Engineer: The target is the transcriptional regulatory protein DegU: MVTAMKILIVDDHPVFRDGISALLTQDSLDAVVLQAGSGAEALMLVNEHADLDVVLLDLMLPGAGGLQVITEVAELRPELPVIMLSSSEDPHDARDAFAHGALGYVPKSSSRYALLSAIKLVLNGELYVPTLVLDAGIDAPATVLAPASAAQEEGIAVLTQRQIEVLRLIGDGCPNKKIATGLGLSEKTVKAHITAIFKALKVANRTQAAAAGRKAGLI

The starting minibinder, our first template, is: SPRSAITIAFPFNPDIDEDLIDYYIERLESGFDEFFADVPGATAEISVETDENGNKILRVRVEKPGPLTITEADGFPFYAFHGRNQ

Backbone model:
């Protein structure tokens, strides 16, 4: 006999818990949903319900917070997967959640299909990692550098070789279409590089980017 | 000795530019090589599939001899895109 999937939602906002519960019970999983308003209540339910299949956990719980709850769930039930469902889109928060043992991280801004996909992938033994980690979204982050001495507190801008090539063409006054053609990239990819360049150099426009790049010796 | 594997899934919407996916693959490959440089026999197999809803899923299967932790498996994508220092 097949039993329904049993899911625990942990969030201190009852309207949000009700909304997620309705999604999970009505739409696709035929789930039985338990709700907890606090970390303490969550741990009681984890201890009482040996047949839980997955925990959906808010990062920003009052008190010790969601990261502590991940650790405590793992101590009680190391085989019980925890998926974060968080309002934070900071990739460092996702990294911290995985470091504490979460198997998925779903921003609350995500579609309902993203949450259902995360549950499915995690129960299949995969890690669900949000694309904000690849980010700053689709943006190209700084090149991976040598150890801490290269990442000093001066906020040294680090661009990939491809981004330096894009920055040089910006400095030459090339429009995005010419940059794309010249580098064999799509215009969307060029825009992604430009966004990452502006963020890395802390500038707002192409003129400022070119000036900052020349001052830093990058071009 | 036994090998461990963890698969990481990065789902994208259907409208994602294929050039951006190729760019992410290149960065993940480079990041993997650096992050696992001191781990002989470690591999990353990267693939892209389209699910039943049209979403593109970038999968990275990390495999190495001995045990593999979640921190090792998810750390290199973060490292590749945000650097080694927290």
């Amino acid at each position: 006999m097949v039993t329904a999937m049993k899911i625990l939602i942990v969030d201190d906002h009852p309207v949000f818990r009700d909304g997620i519960s309705a999604l999970l019970t009505q739409d696709s999983l035929d789930a039985v949903v338990l709700q907890a308003g606090s970390g303490a209540e969550a741990l009681m339910l984890v201890n009482e319900h040996a047949d839980l299949d997955v925990v959906l956990l808010d990062l920003m719980l009052p008190g010790a917070g969601g990261l502590q709850v991940i650790t405590e769930v793992a101590e009680l039930r190391p085989e019980l997967p925890v998926i974060m469902l968080s309002s934070s889109e900071d990739p460092h928060d996702a990294r911290d959640a995985f470091a504490h043992g979460a198997l998925g991280y779903v921003p609350k801004s995500s579609s309902r299909y993203a949450l259902l996909s995360a549950i499915k992938l995690v129960l299949n033994g995969e890690l669900y990692v949000p694309t904000l980690v690849l980010d700053a979204g689709i943006d190209a982050p700084a090149t991976v550098l040598a150890p801490a001495s290269a990442a000093q507190e001066e906020g040294i801008a680090v661009l990939t070789q491809r981004q330096i090539e894009v920055l040089r063409l910006i400095g030459d006054g090339c429009p995005n279409k010419k940059i794309a053609t010249g580098l064999g990239l799509s215009e969307k990819t060029v825009k992604a590089h430009i966004t990452a360049i502006f963020k890395a150099l802390k500038v707002a426009n192409r003129t400022q980017a070119a000036a900052a790049g020349r001052k830093a010796g990058l071009i | 000795s036994p090998r461990s594997a963890i698969t990481i899934a990065f789902p994208f919407n259907p409208d994602i530019d294929e050039d951006l996916i190729d760019y992410y693959i290149e960065r993940l490959e480079s990041g993997f090589d650096e992050f696992f440089a001191d781990v002989p026999g470690a591999t990353a197999e990267i693939s892209v599939e389209t699910d039943e809803n049209g979403n593109k899923i970038l999968r990275v299967r990390v495999e190495k001899p001995g045990p593999l932790t979640i921190t090792e498996a998810d750390g290199f994508p973060f490292y590749a895109f945000h650097g080694r220092n927290q």

Analyst: All structures and binding changes here are computed rather than measured.

Engineer: Judge the binder with A to E at position 9, L to F at 20, E to L at 52 and I to V at 70: does predicted binding drop?

Analyst: Yes, steeply. In the template, A9 makes backbone hydrogen bonds with target L127 and V129, E52 pairs with target K120, and I70 rests against target F98, L103 and L127. The variant cannot be placed reliably, so the cause is unclear.

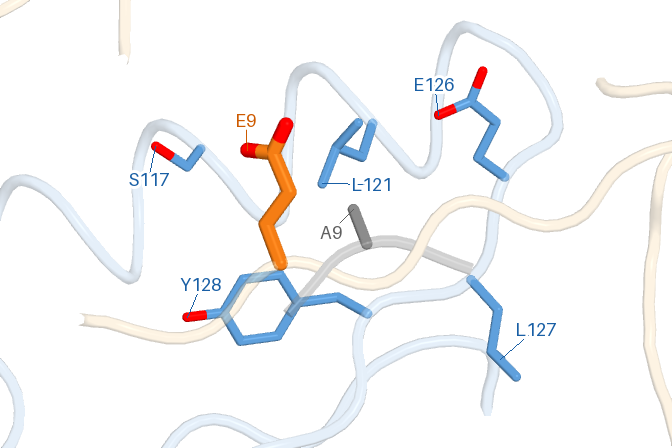
A to E at position 9 near target L127 and Y128, with the old side chain gray, the new orange and target residues blue. Throughout, dashed lines are the polar contacts of just the one model drawn; the text goes by what most predictions agree on, which may be fewer bonds.

Engineer: True or false: I to T at position 8, R to N at 27, L to V at 28 and G to D at 75 loosen predicted binding.

Analyst: True, greatly. Polar threonine may suit target V129 less than I8 does, but with four changes and no dependable pose, that is conjecture.

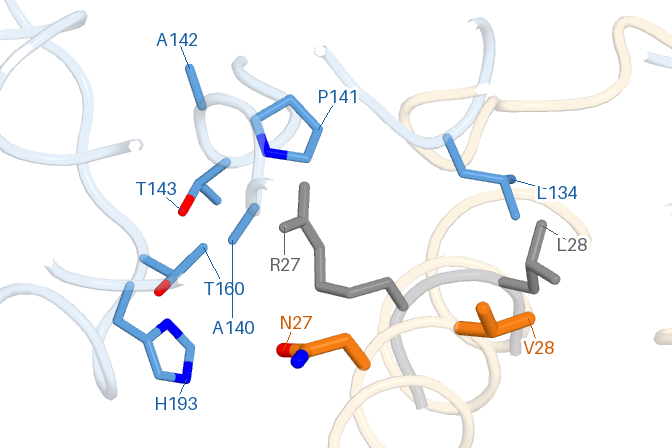
R to N at position 27 and L to V at 28, overlaid on the template pose near target L134 and T160.

Engineer: Does N to R at position 85 leave less predicted affinity than the template has?

Analyst: No, about the same. Neither residue in this loop keeps hold of the target. The salt bridge from binder E52 to target K120 disappears, suggesting it is dispensable. The template stays.

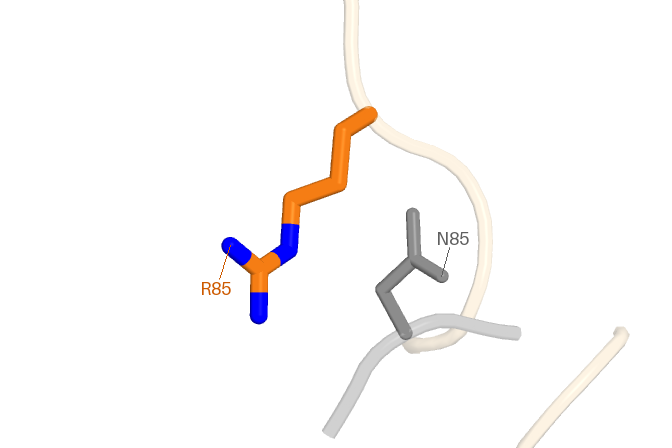
N to R at position 85, with the old binder overlaid on the new pose and no target residue nearby.

Engineer: Is predicted binding lower or higher after Y to L at position 23, Y to M at 24, I to V at 70 and H to Y at 82?

Analyst: Lower. All four originally meet the target: Y23 at H193, Y24 at L134, I70 around F98, and H82 at P91 and the V133 backbone. Without a trustworthy new pose, their effects cannot be separated.

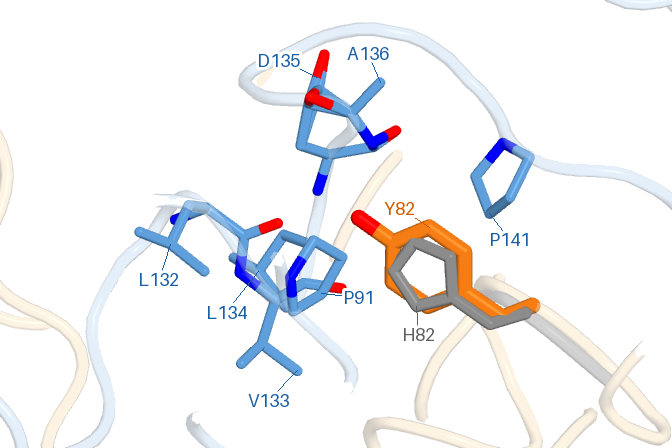
H to Y at position 82, overlaid on the template pose near target P91 and V133.

Engineer: Before I put F to L at position 78 on the order sheet, is it expected to hurt binding?

Analyst: Yes, predicted binding suffers. F78 spans target P91, H92 and R95, while leucine keeps only R95. The binder shifts, and its H82 also loses target P91. The broad ring probably covers this helical surface better.

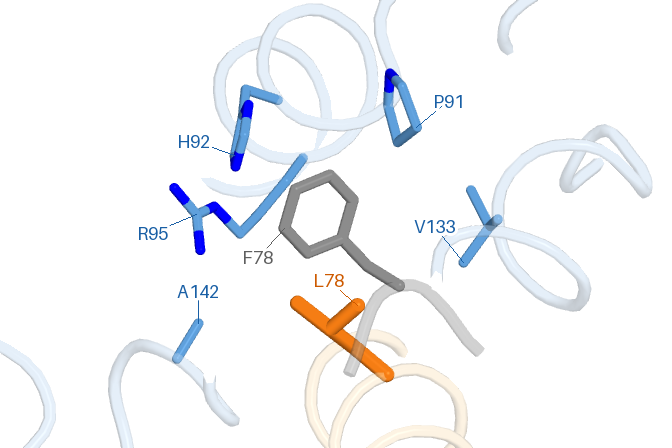
F to L at position 78 near target P91, H92 and R95.

Engineer: Judge T to I at position 7, F to N at 10, R to E at 27 and N to L at 85: does modelled binding drop?

Analyst: Yes, sharply. F10 lies against target V129 and L134, greasy partners that probably suit asparagine poorly. The new pose is uncertain, though, and the other changes may contribute.

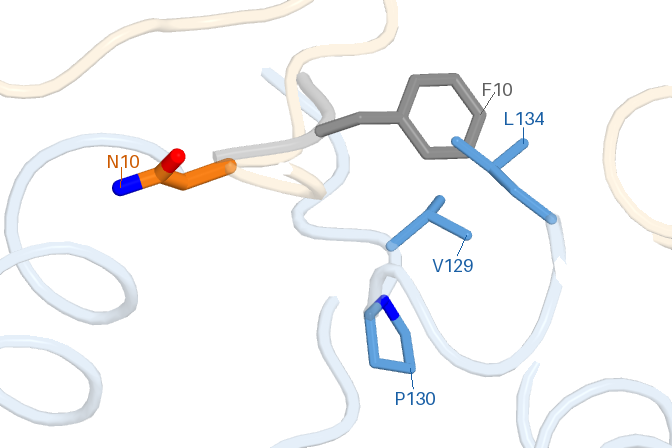
F to N at position 10, overlaid on the template pose near target V129 and L134.

Engineer: True or false: D to P at position 15, D to N at 19, T to K at 71 and F to T at 81 weaken predicted binding.

Analyst: False; it is roughly equal. T81 keeps phenylalanine's contact with target L134 and adds packing and a hydrogen bond at target V133. The binder shifts, gaining some contacts and losing others, which may balance. The template stays.

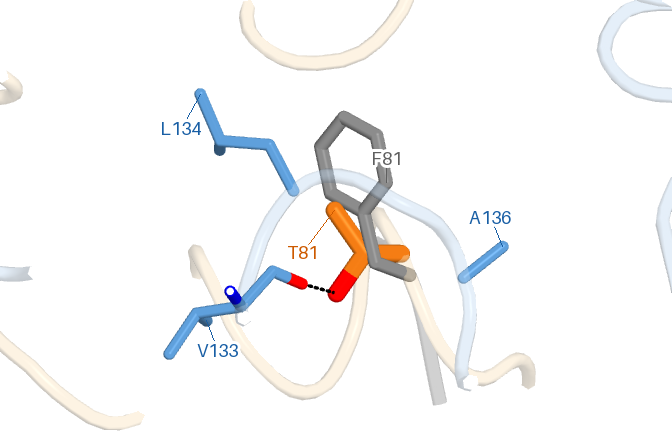
F to T at position 81 near target V133 and L134, with the old binder overlaid on the new pose.

Engineer: Does the variant with Y to A at position 23 retain less predicted affinity?

Analyst: No, about the same, and it is not carried forward. Alanine gives up the ring's contact with target H193, so that contact apparently adds little.

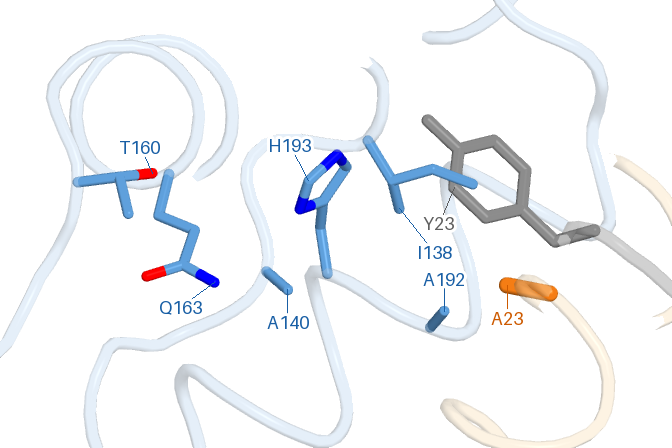
Y to A at position 23 near target A192 and H193.

Engineer: Is computed binding lower or higher after F to V at position 10, Y to V at 24, Y to F at 79 and H to S at 82?

Analyst: Lower. F10 and Y24 both cover target L134, and H82 meets target P91. Smaller side chains may leave these bare, though no reliable pose confirms it.

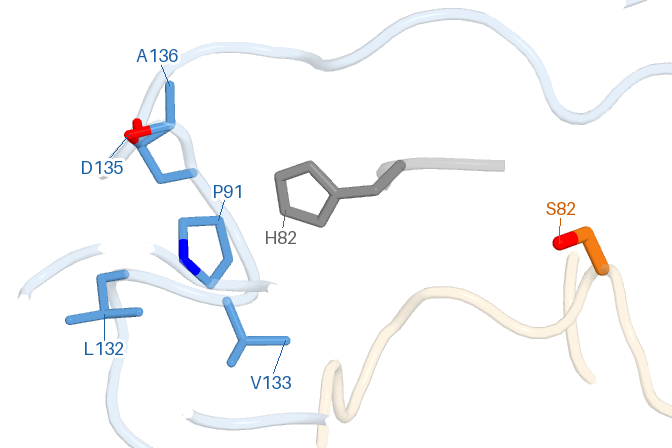
H to S at position 82, overlaid on the template pose near target P91 and V133.

Engineer: Before I order D to T at position 17, R to G at 59, F to Y at 78 and Y to F at 79, do they hurt predicted binding?

Analyst: Yes, it suffers. Glycine cannot reproduce R59's salt bridge with target E126, and tyrosine adds a hydroxyl to the ring facing target P91. Either could matter, but the variant's placement is unresolved.

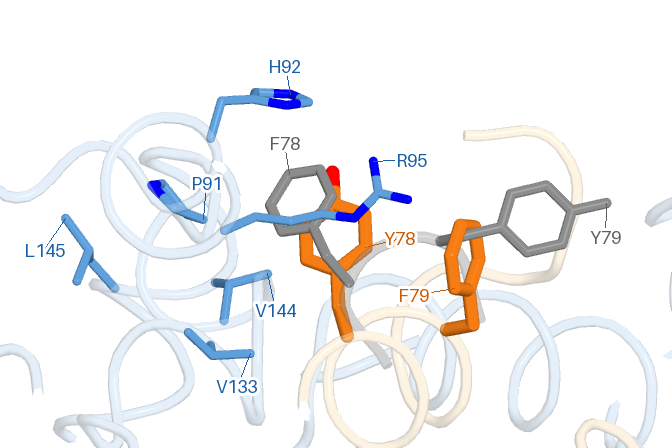
F to Y at position 78 and Y to F at 79 near target P91, H92 and R95.

Engineer: Judge D to M at position 74: does predicted binding drop?

Analyst: No, it climbs a long way. D74 touches target F98 and forms a salt bridge with target R95. Methionine gives up the bridge but reaches target L127 and V129 as well as F98, so a flexible nonpolar chain seems to suit this hydrophobic patch better. The binder shifts, its F78 trading target H92 for A94 and V133. This becomes the template.

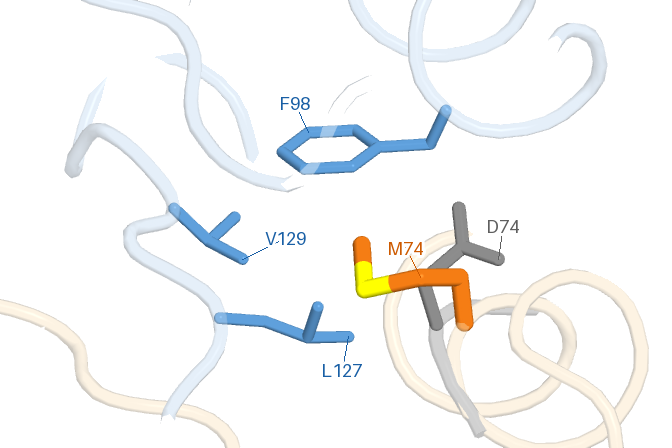
D to M at position 74 near target F98, L127 and V129, with the old binder overlaid on the new pose.

Engineer: True or false: I to T at position 57, R to E at 59, F to N at 78 and F to M at 81 loosen modelled binding.

Analyst: True, by a wide margin. E59 puts a negative charge beside target E126, where arginine offered attraction, and N78 only grazes the surface phenylalanine covered. Both plausibly cost binding. M81 still meets target L134, but the pose moves and binder H82 loses its hold on target P91 and V133.

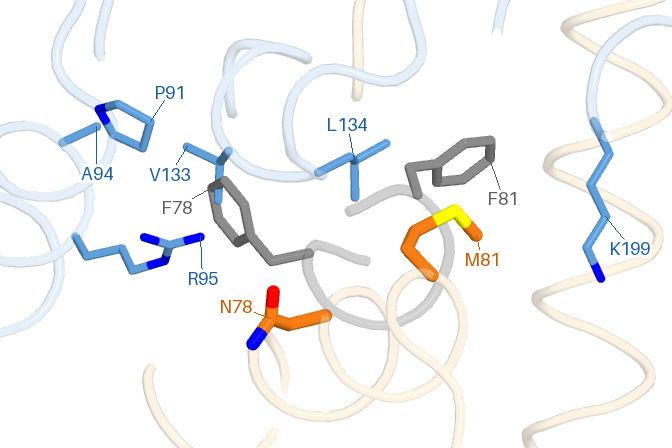
F to N at position 78 and F to M at 81 near target R95, V133 and L134.

Engineer: Does P to L at position 77 leave less predicted affinity?

Analyst: Yes, less. Proline only brushes target V133, whereas leucine settles against target V129. However, binder M74 loses target L127 and V129, and binder I70 loses target L103. Leucine may be displacing more useful packing.

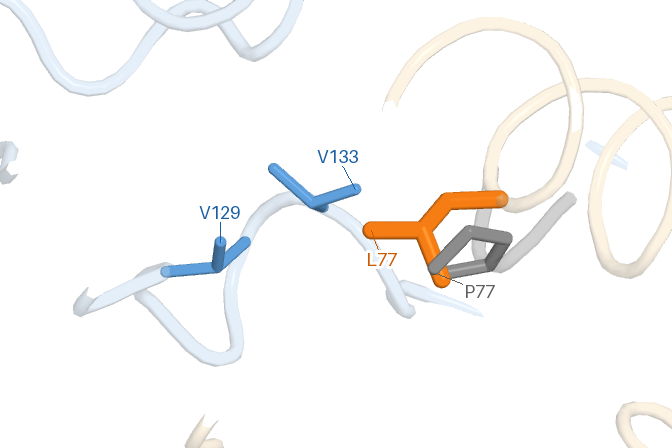
P to L at position 77 near target V129 and V133.

Engineer: Is predicted binding lower or higher after Y to E at positions 23 and 24, E to S at 26 and E to A at 34?

Analyst: Much lower. In the template, Y24 lies against target L134 and hydrogen-bonds to target D135, which glutamate might repel. Y23 and E26 also meet the target, at A196 and T160. No convincing pose emerges to single out a cause.

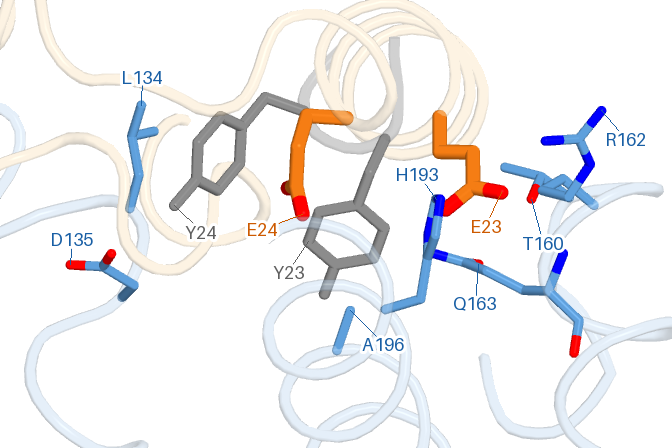
Y to E at positions 23 and 24, overlaid on the template pose near target L134, D135 and A196.

Engineer: Before I order I to M at position 8, P to V at 11, N to D at 13 and G to D at 75, are they expected to hurt binding?

Analyst: No, they are predicted to help. M8 keeps target V129 and adds L127, while V11 preserves the contact with target Y128. D13 and D75, at positions previously lacking stable contacts, form salt bridges with target K188 and R95 respectively. Charge pairing and packing may both help, but the pose shifts and no change is isolated. All four enter the template.

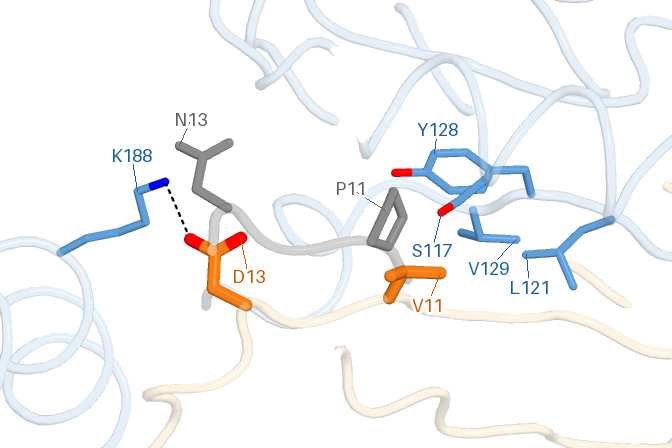
P to V at position 11 and N to D at 13 near target Y128 and K188.

Engineer: Judge Y to L at position 23: does predicted binding drop?

Analyst: No, it holds steady. Leucine loses tyrosine's contact with target A196. As with alanine, the ring seems unnecessary, and the template stays.

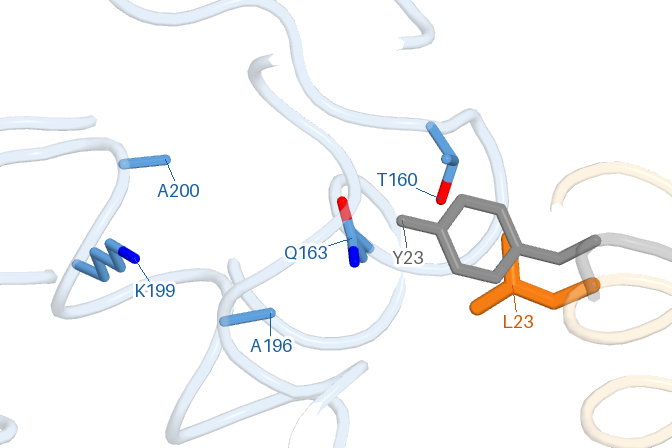
Y to L at position 23 near target A196 and K199.

Engineer: Which design is best overall?

Analyst: The one carrying M8, V11, D13, M74 and D75, predicted to bind far better than the start: SPRSAITMAFVFDPDIDEDLIDYYIERLESGFDEFFADVPGATAEISVETDENGNKILRVRVEKPGPLTITEAMDFPFYAFHGRNQ

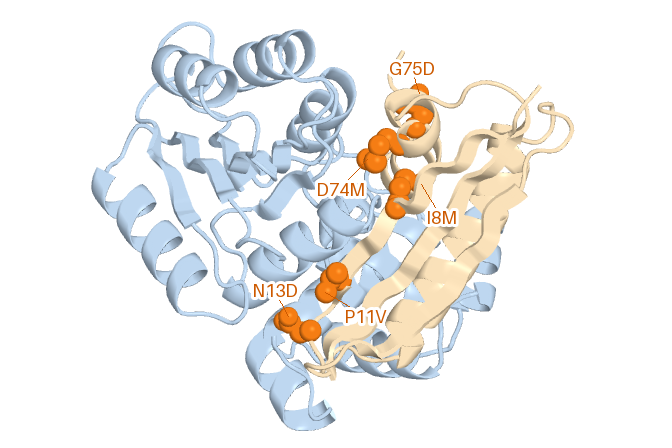
The final complex, with the target pale blue, the binder pale orange and side chains that differ from the start as orange spheres.

Engineer: What does this target want from a binder?

Analyst: The predictions favor a strand whose backbone at positions 7 and 9 pairs with target L127 and V129, with hydrophobic side chains at 8, 10 and 12. On the binder's second helix, they favor I70 and especially methionine at 74 against the patch around target F98, and phenylalanine at 78 across target P91, H92 and R95. Single changes give the clearest support for 74 and 78.

Around that core, grouped changes suggest keeping binder Y24 and H82, acids at 13 and 75 facing target K188 and R95, and arginine at 59 facing target E126. Binder positions 23 and 85 show some tolerance. The predictions argue against shrinking 78, placing leucine at 77 and, less certainly, putting polar side chains at 8 or 10 or acids at 24 or 59.